Designing a nanobody against a Bacteroides DUF3168 protein

The starting design is a nanobody that sits against a DUF3168 domain-containing protein from Bacteroides, with CDR2 on a helix and its adjoining loop, and CDR3 along the target's strands.

Target: MGKKSALSIEDDIYNTLVDVLPGIIKGTLYKKGTRPLDSSSEDAVIAISGGDSEQIQTIRAHINIYVPDINNGTGNLVEDKTRLKELADHDETIVEALNDALFEEYSFRLYKLTDSFAEPDMKQHFVNVNLEIERITF

Starting design: QVQLVESGGGLVQAGDSLRLSCAASGRTFSRLPAGWFRQAPGKERERVASISPSGSRTDYADSVKGRFTISRDNAKRTLYLQMNTLKPEDTAVYYCAAAEFLGQAYWGQGTQVTVSS

A model of the two together, with the target as the first chain:
Amino acid sequence: MGKKSALSIEDDIYNTLVDVLPGIIKGTLYKKGTRPLDSSSEDAVIAISGGDSEQIQTIRAHINIYVPDINNGTGNLVEDKTRLKELADHDETIVEALNDALFEEYSFRLYKLTDSFAEPDMKQHFVNVNLEIERITF
Amino acid sequence: QVQLVESGGGLVQAGDSLRLSCAASGRTFSRLPAGWFRQAPGKERERVASISPSGSRTDYADSVKGRFTISRDNAKRTLYLQMNTLKPEDTAVYYCAAAEFLGQAYWGQGTQVTVSS
């Protein structure tokens, strides 16, 4: 099995999920560093966080799905817990789509409990989907 | 975690059909890519067909394309290989396999297919 760069692996994930995520998110799928800084849309962002280029390459990645905070009726912006939960419940769907589309080259799994976090500078929260990726050959 | 048992092999004539089955144990079978492999005497084991976890994507060795069909039934945890228009060259022990994370694969013990002229 040949060695791939993080950029190539990111492309493989992006090219798969660009057909899947429109059925799940309301915004746009981005690669790391390409989401507009002023976006208030429900966007997803892919990031590769590390990997080893040995004979069986193991890679860590995550997908952050951003959800704008909502007005709670008192003038305060708060997390949209209902929407965050709905999106978090799709984490297995994302993994299944990746494993199906890329089954000859990669195996994907969730390696952390899917959770949400604040992005306070943007008045948003995001669901953090954590992937562990292995390059495989039968 | 996953055990695989093949069945359906036997002795047939050239031109005949056979259907191989692979019964899987374990809840994770439906999340794994799977395949059929074969090994003829004195030869290396070769991939015959592979199938994605959902069953939506398949791939075949050139030597069997158009004659063999891989499928799976995840509710029954079963993998199939429909072999049509069998040739003597298809004579081999056929193995069911499923891939797991970290490069490991689960293998069955094999079922013999013999195709006579």

Numbering is sequential along each chain, without an antibody scheme. Binder S52, S54 and S56 hydrogen-bond to target D100, while binder P33 rests on target F103 and F138. Binder F101 lies across target S107, R109 and E134. Every structure and every shift in binding here is computed, and none has been measured. Changes are always to the binder, and each design is built on and compared with the best so far, the baseline.

1. A34 and G55 graze target F138 and D100 respectively, while L102 packs against target E134 and bonds to it through the backbone. Does predicted binding rise after A34K, G55N and L102V? No, it falls. The design has no reliable placement, so contacts cannot tell us why.

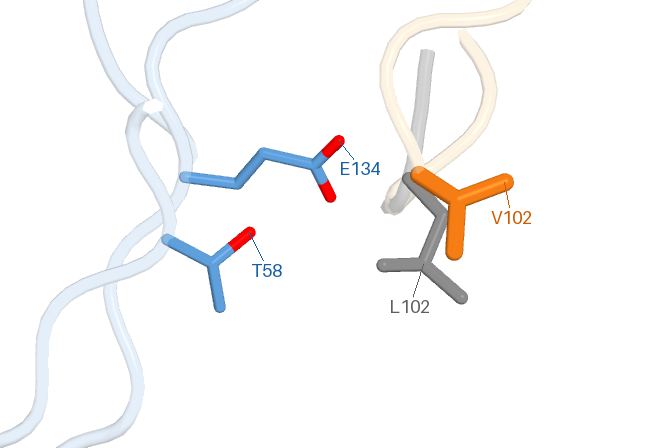
L102V beside target T58 and E134, with the old side chain gray, the new one orange and target residues blue. Only one of the repeated predictions is pictured each time, with dashes for its possible hydrogen bonds; the description keeps to bonds found in a majority of the models.

2. D59 sits near the like charge of target E104, and the backbones of L102 and G103 bond to target E134. Do D59P, L102S and G103H tighten or loosen the modelled complex? They tighten it, and this becomes the baseline. P59 rests on target F103 and E104, S102 adds a hydrogen bond to target E134, and H103 meets target I56, I136 and the R135 backbone. Relief of repulsion and the added bonds may both contribute.

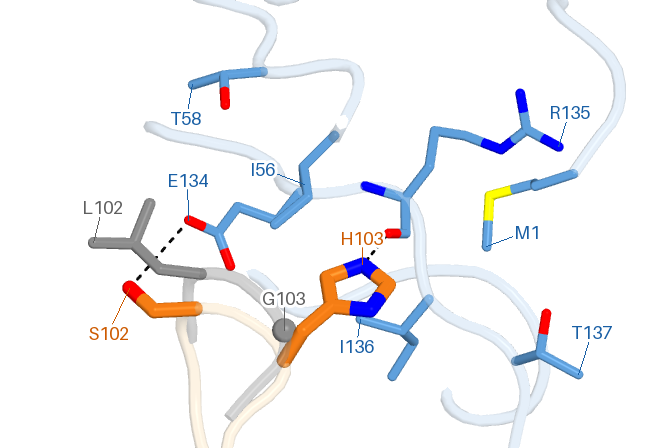
G103H and L102S near target I56, E134, R135 and I136.

3. A34 grazes target F138, S50 lies against target F103 and F138, and S54 bonds to target D100. Do A34V, S50T and S54N improve predicted binding? No, they make it worse. T50 gains a bond to target E104 and N54 adds packing on target D100, but CDR3 loses touch with target F108 and I136, which may outweigh those gains.

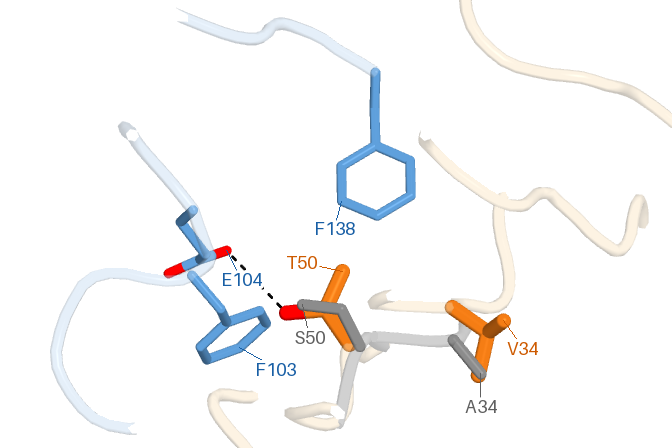
S50T and A34V near target F103, E104 and F138.

4. S50 touches target F103 and F138, S54 bonds to target D100, and F101 covers the target's strands. Does predicted binding go down after S50E, S54G and F101G? Yes, it does. E50 brings negative charge near target E104, G54 keeps only its backbone bond, and G101 trades broad packing for a backbone bond with target T137. Each could plausibly cost something.

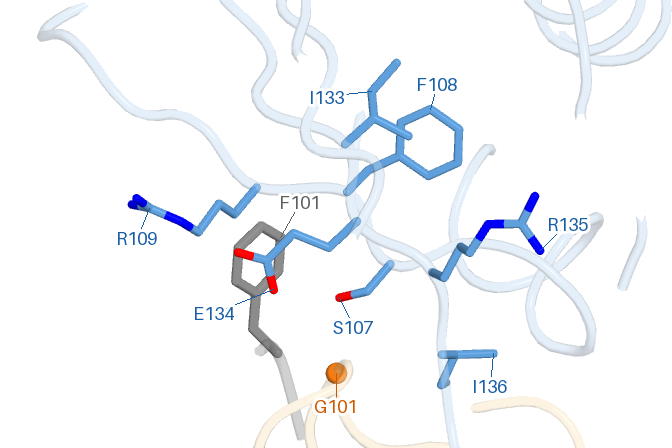
F101G near target S107, F108, R109 and E134.

5. S52 nestles against target D100 and F103, F101 spans the strands, and S102 bonds to target E134. With S52V, F101K and S102K, should we expect a stronger binder or a weaker one? A much weaker one is predicted, with no dependable pose. Lysines might seem suited to target E132 and E134, but target R109 is nearby, and losing the aromatic ring may also hurt.

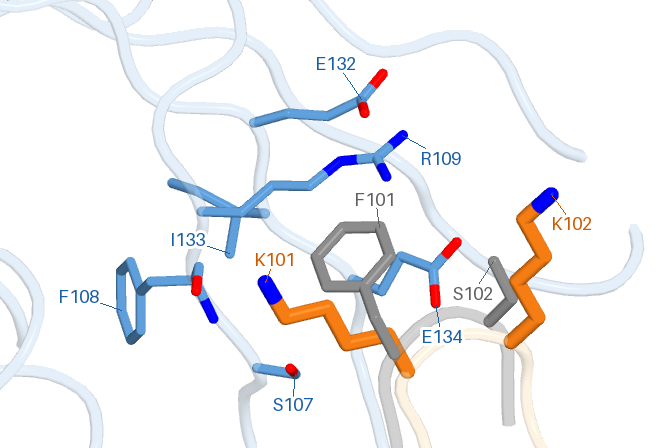
F101K and S102K laid onto the baseline's pose, near target R109, E132 and E134.

6. S52 and S56 both meet target D100, while S102 holds target E134. Does predicted binding rise with S52I, S56N and S102F? No, it falls steeply. No clear arrangement emerges, though three small serines have given way to larger residues, so crowding and lost hydrogen bonds are reasonable suspects.

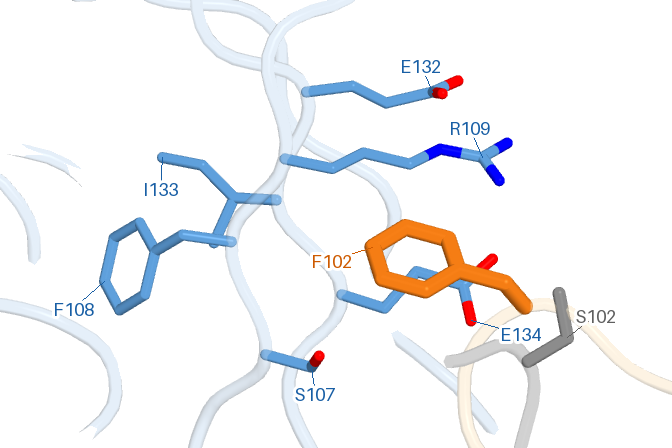
S102F near target R109, E132 and E134.

7. S50 contacts target F103 and F138, S56 bonds to target D100, and F101 lies over the strands. Do S50G, S56D and F101I tighten or loosen the modelled complex? They loosen it greatly, leaving its geometry uncertain. Aspartate may repel target D100, and isoleucine may cover the strands less well than a flat ring.

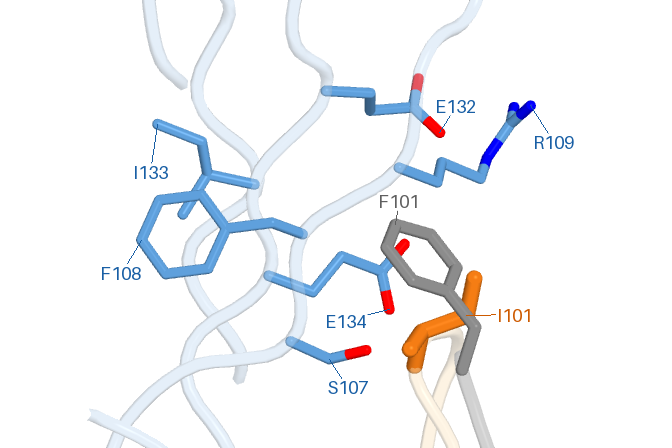
F101I near target S107, F108, R109 and E134.

8. A34 brushes target F138, P59 rests on target F103 and E104, and H103 meets target I56, R135 and I136. Do A34V, P59D and H103R improve predicted binding? No, they worsen it. V34 adds no contact, D59 puts an acid back beside target E104, and R103 retains only target I56. Renewed repulsion and thinner CDR3 contact are the likely costs.

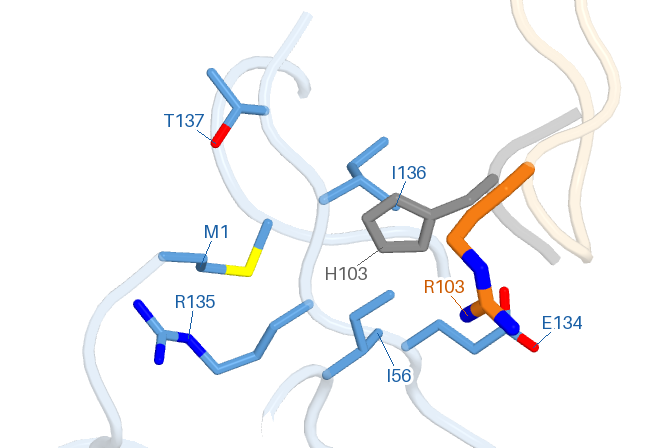
H103R near target I56, R135 and I136.

9. P33 and S50 both lean on target F103 and F138, and P59 on target F103 and E104. Does predicted binding drop after P33A, S50F and P59D? Yes, sharply. The binder cannot be placed with confidence, perhaps because three contacts around target F103 are disturbed at once.

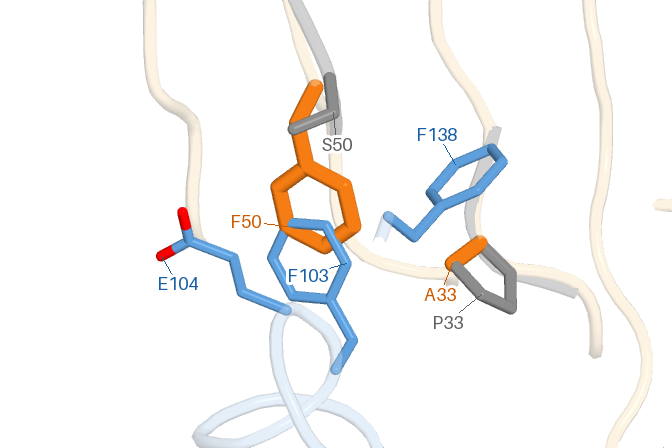
S50F and P33A laid onto the baseline's pose, near target F103, E104 and F138.

10. S50 touches target F103 and F138, P53 touches target D100, and F101 covers the strands. Do S50Q, P53R and F101H make a stronger or a weaker binder? A far weaker one, by prediction. Q50 keeps its neighbours, but R53 only skims target N99 and S107, and H101 engages just target E134. Binder S54 and S102 also lose backbone bonds, suggesting that both loops sit less well.

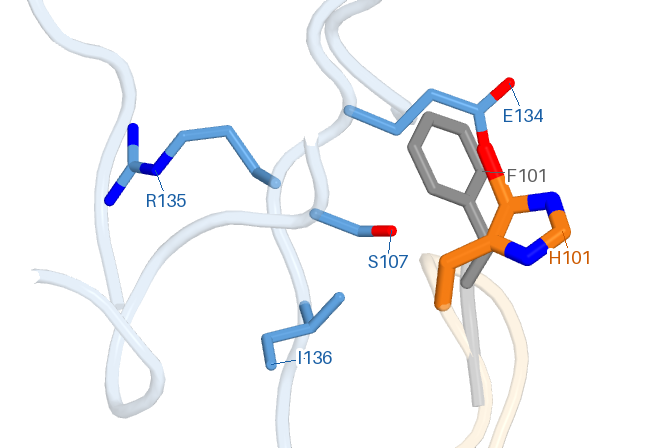
F101H near target S107 and E134, with the old binder laid onto the new pose.

11. S52 packs against target D100 and F103, R57 bonds to the backbone of target A101, and P59 meets target F103 and E104. Does predicted binding rise after S52L, R57Y and P59H? No, it falls a long way. Without a trustworthy pose, we can only suspect that the new side chains fit poorly around the end of the helix.

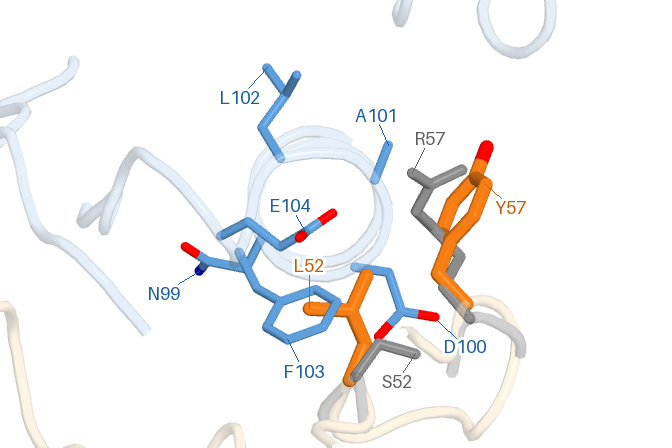
R57Y and S52L laid onto the baseline's pose, near target D100, A101 and F103.

12. S56 bonds to target D100, P59 rests on target F103 and E104, and H103 reaches target I56, R135 and I136. Do S56R, P59D and H103S tighten or loosen the modelled complex? They loosen it. R56 forms salt bridges with target E96 and D100, but D59 faces target E104 again and S103 keeps only the bond to target R135. The bridges apparently cannot repay the repulsion and lost packing.

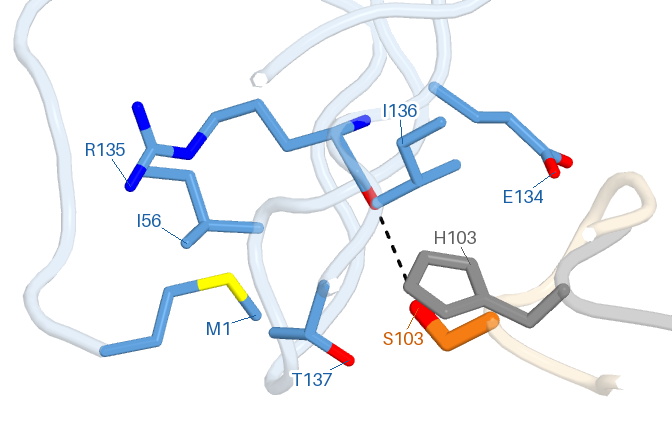
H103S near target I56, R135 and I136.

13. A34 and I51 lightly touch target F138 and F103 respectively, and A97 packs against target F138. Do A34P, I51T and A97N improve predicted binding? No, they make it much worse, and the pose is unresolved. Such positions usually support a nanobody's own fold, which proline or added polarity could disturb.

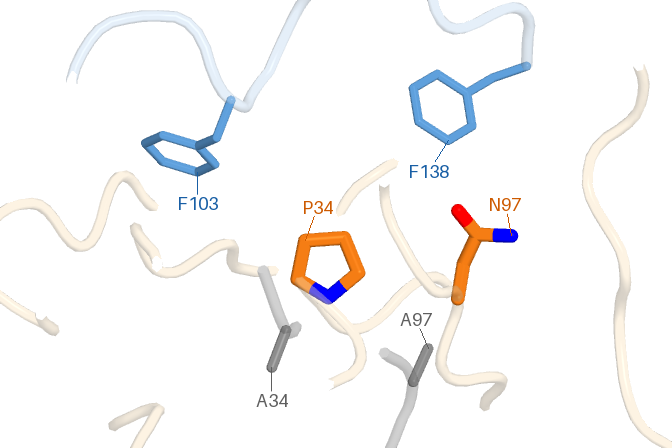
A97N and A34P near target F103 and F138.

14. S54, R57 and S102 hydrogen-bond to target D100, A101 and E134 respectively. Does predicted binding go down with S54I, R57I and S102N? Yes, it goes down. I54 shifts to target F103 and E104, I57 merely grazes target E104, and N102 turns its side chain to target R109. Losing those bonds to the helix is a likely cause.

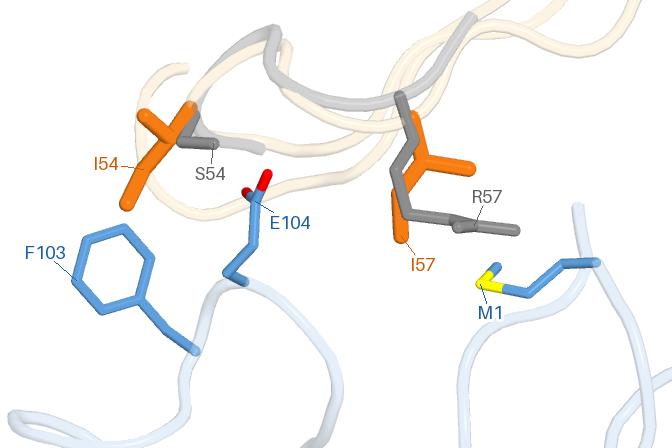
R57I and S54I near target F103 and E104, with the old binder laid onto the new pose.

15. P33 and S52 both touch target F103, and S102 bonds to target E134. Is the design with P33A, S52H and S102Y stronger or weaker than the baseline? It is predicted to be far weaker. There is no settled pose to inspect, but rings may be too bulky for these serine positions.

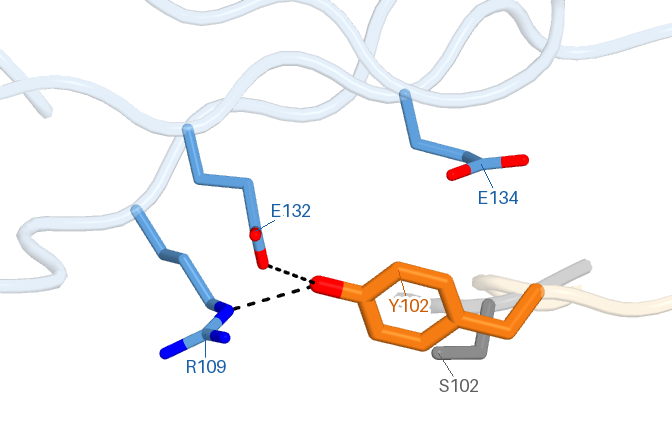
S102Y near target R109, E132 and E134.

16. S54 bonds to target D100, while binder E100 and Q104 make no lasting contact. Does predicted binding rise after S54N, E100D and Q104Y? Yes, it rises, and this becomes the baseline. N54 keeps the bonds and adds packing, the binder's new D100 stays out of contact, and Y104 brushes target F103 and E104. Binder R47 and S50 now engage target E104, although S56 releases target D100, and F37 and A99 leave target F138. S54N also appears in the weaker design 3, so we cannot credit it alone.

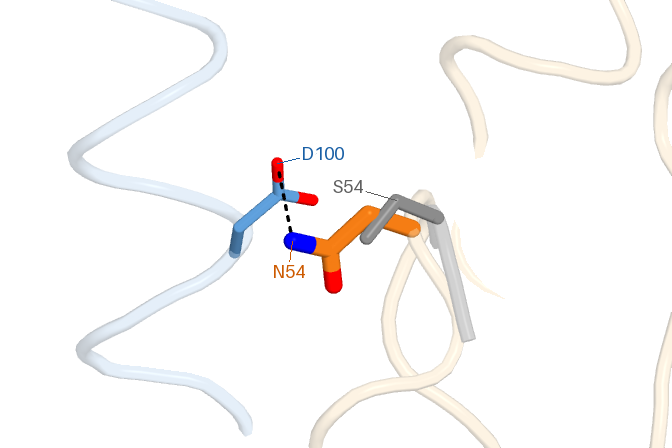
S54N beside target D100.

17. R31 forms a salt bridge with target E92, N54 holds target D100, and F101 spreads over the strands. Do R31D, N54S and F101R tighten or loosen the modelled complex? They loosen it. D31 loses contact and S54 gives up packing. R101 bridges to target E132 and E134 but sits near the positive target R109, so its gains seem too small to offset the losses.

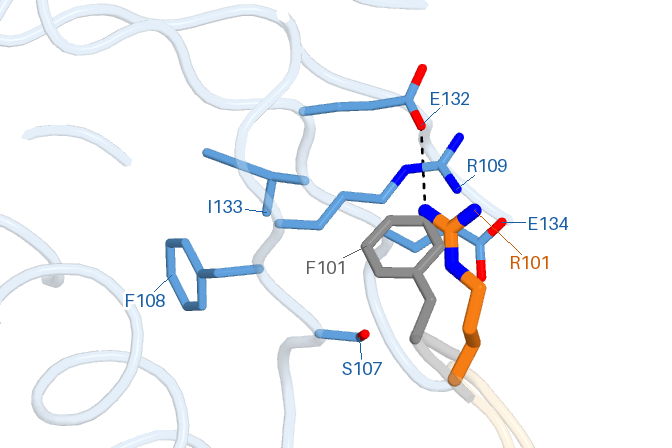
F101R near target R109, E132 and E134.

18. R57 holds target A101 and F103, F101 covers the strands, and Y104 skims target F103 and E104. Do R57L, F101L and Y104S improve predicted binding? No, they make it far worse, and no convincing pose remains. Leucine can supply neither arginine's side-chain hydrogen bonds nor phenylalanine's flat face, which may explain the fall.

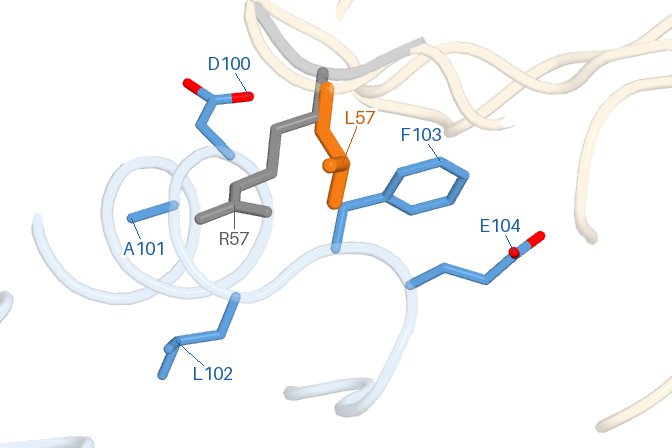
R57L laid onto the baseline's pose, near target A101 and F103.

The best overall is design 16, which carries S54N, D59P, E100D, L102S, G103H and Q104Y. It is predicted to bind far better than the start, with moderate confidence in its interface.

Final design: QVQLVESGGGLVQAGDSLRLSCAASGRTFSRLPAGWFRQAPGKERERVASISPNGSRTPYADSVKGRFTISRDNAKRTLYLQMNTLKPEDTAVYYCAAADFSHYAYWGQGTQVTVSS

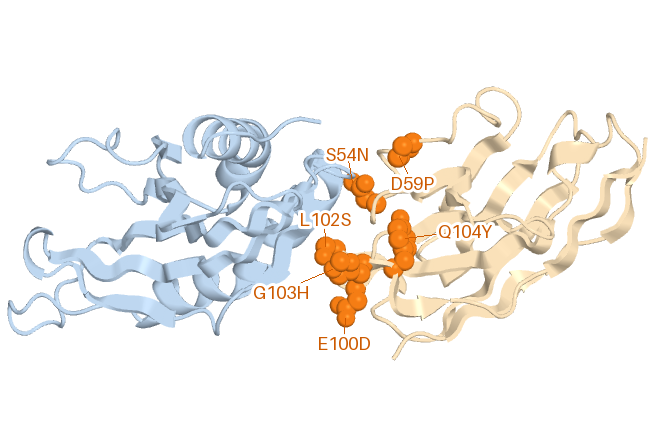
The whole final complex, with the target pale blue, the binder pale orange and side chains that differ from the start as orange spheres.

So what does this target want? Along its acidic helix, the predictions favor hydrogen-bond donors and positive charge: binder R31 at target E92, N54 at target D100, and R57 at the backbone of target A101. Around target F103 they favor compact residues, namely binder P33, S50, S52 and P59, with R47 balancing target E104. On the strands they favor aromatic F101 and a small polar S102 facing target E134.

The predictions argue against acids at binder positions 50 and 59, bulk at 52, large replacements for S102, and trading away F101, even for salt bridges. Because the changes always come in groups, these preferences are inferences from recurring patterns.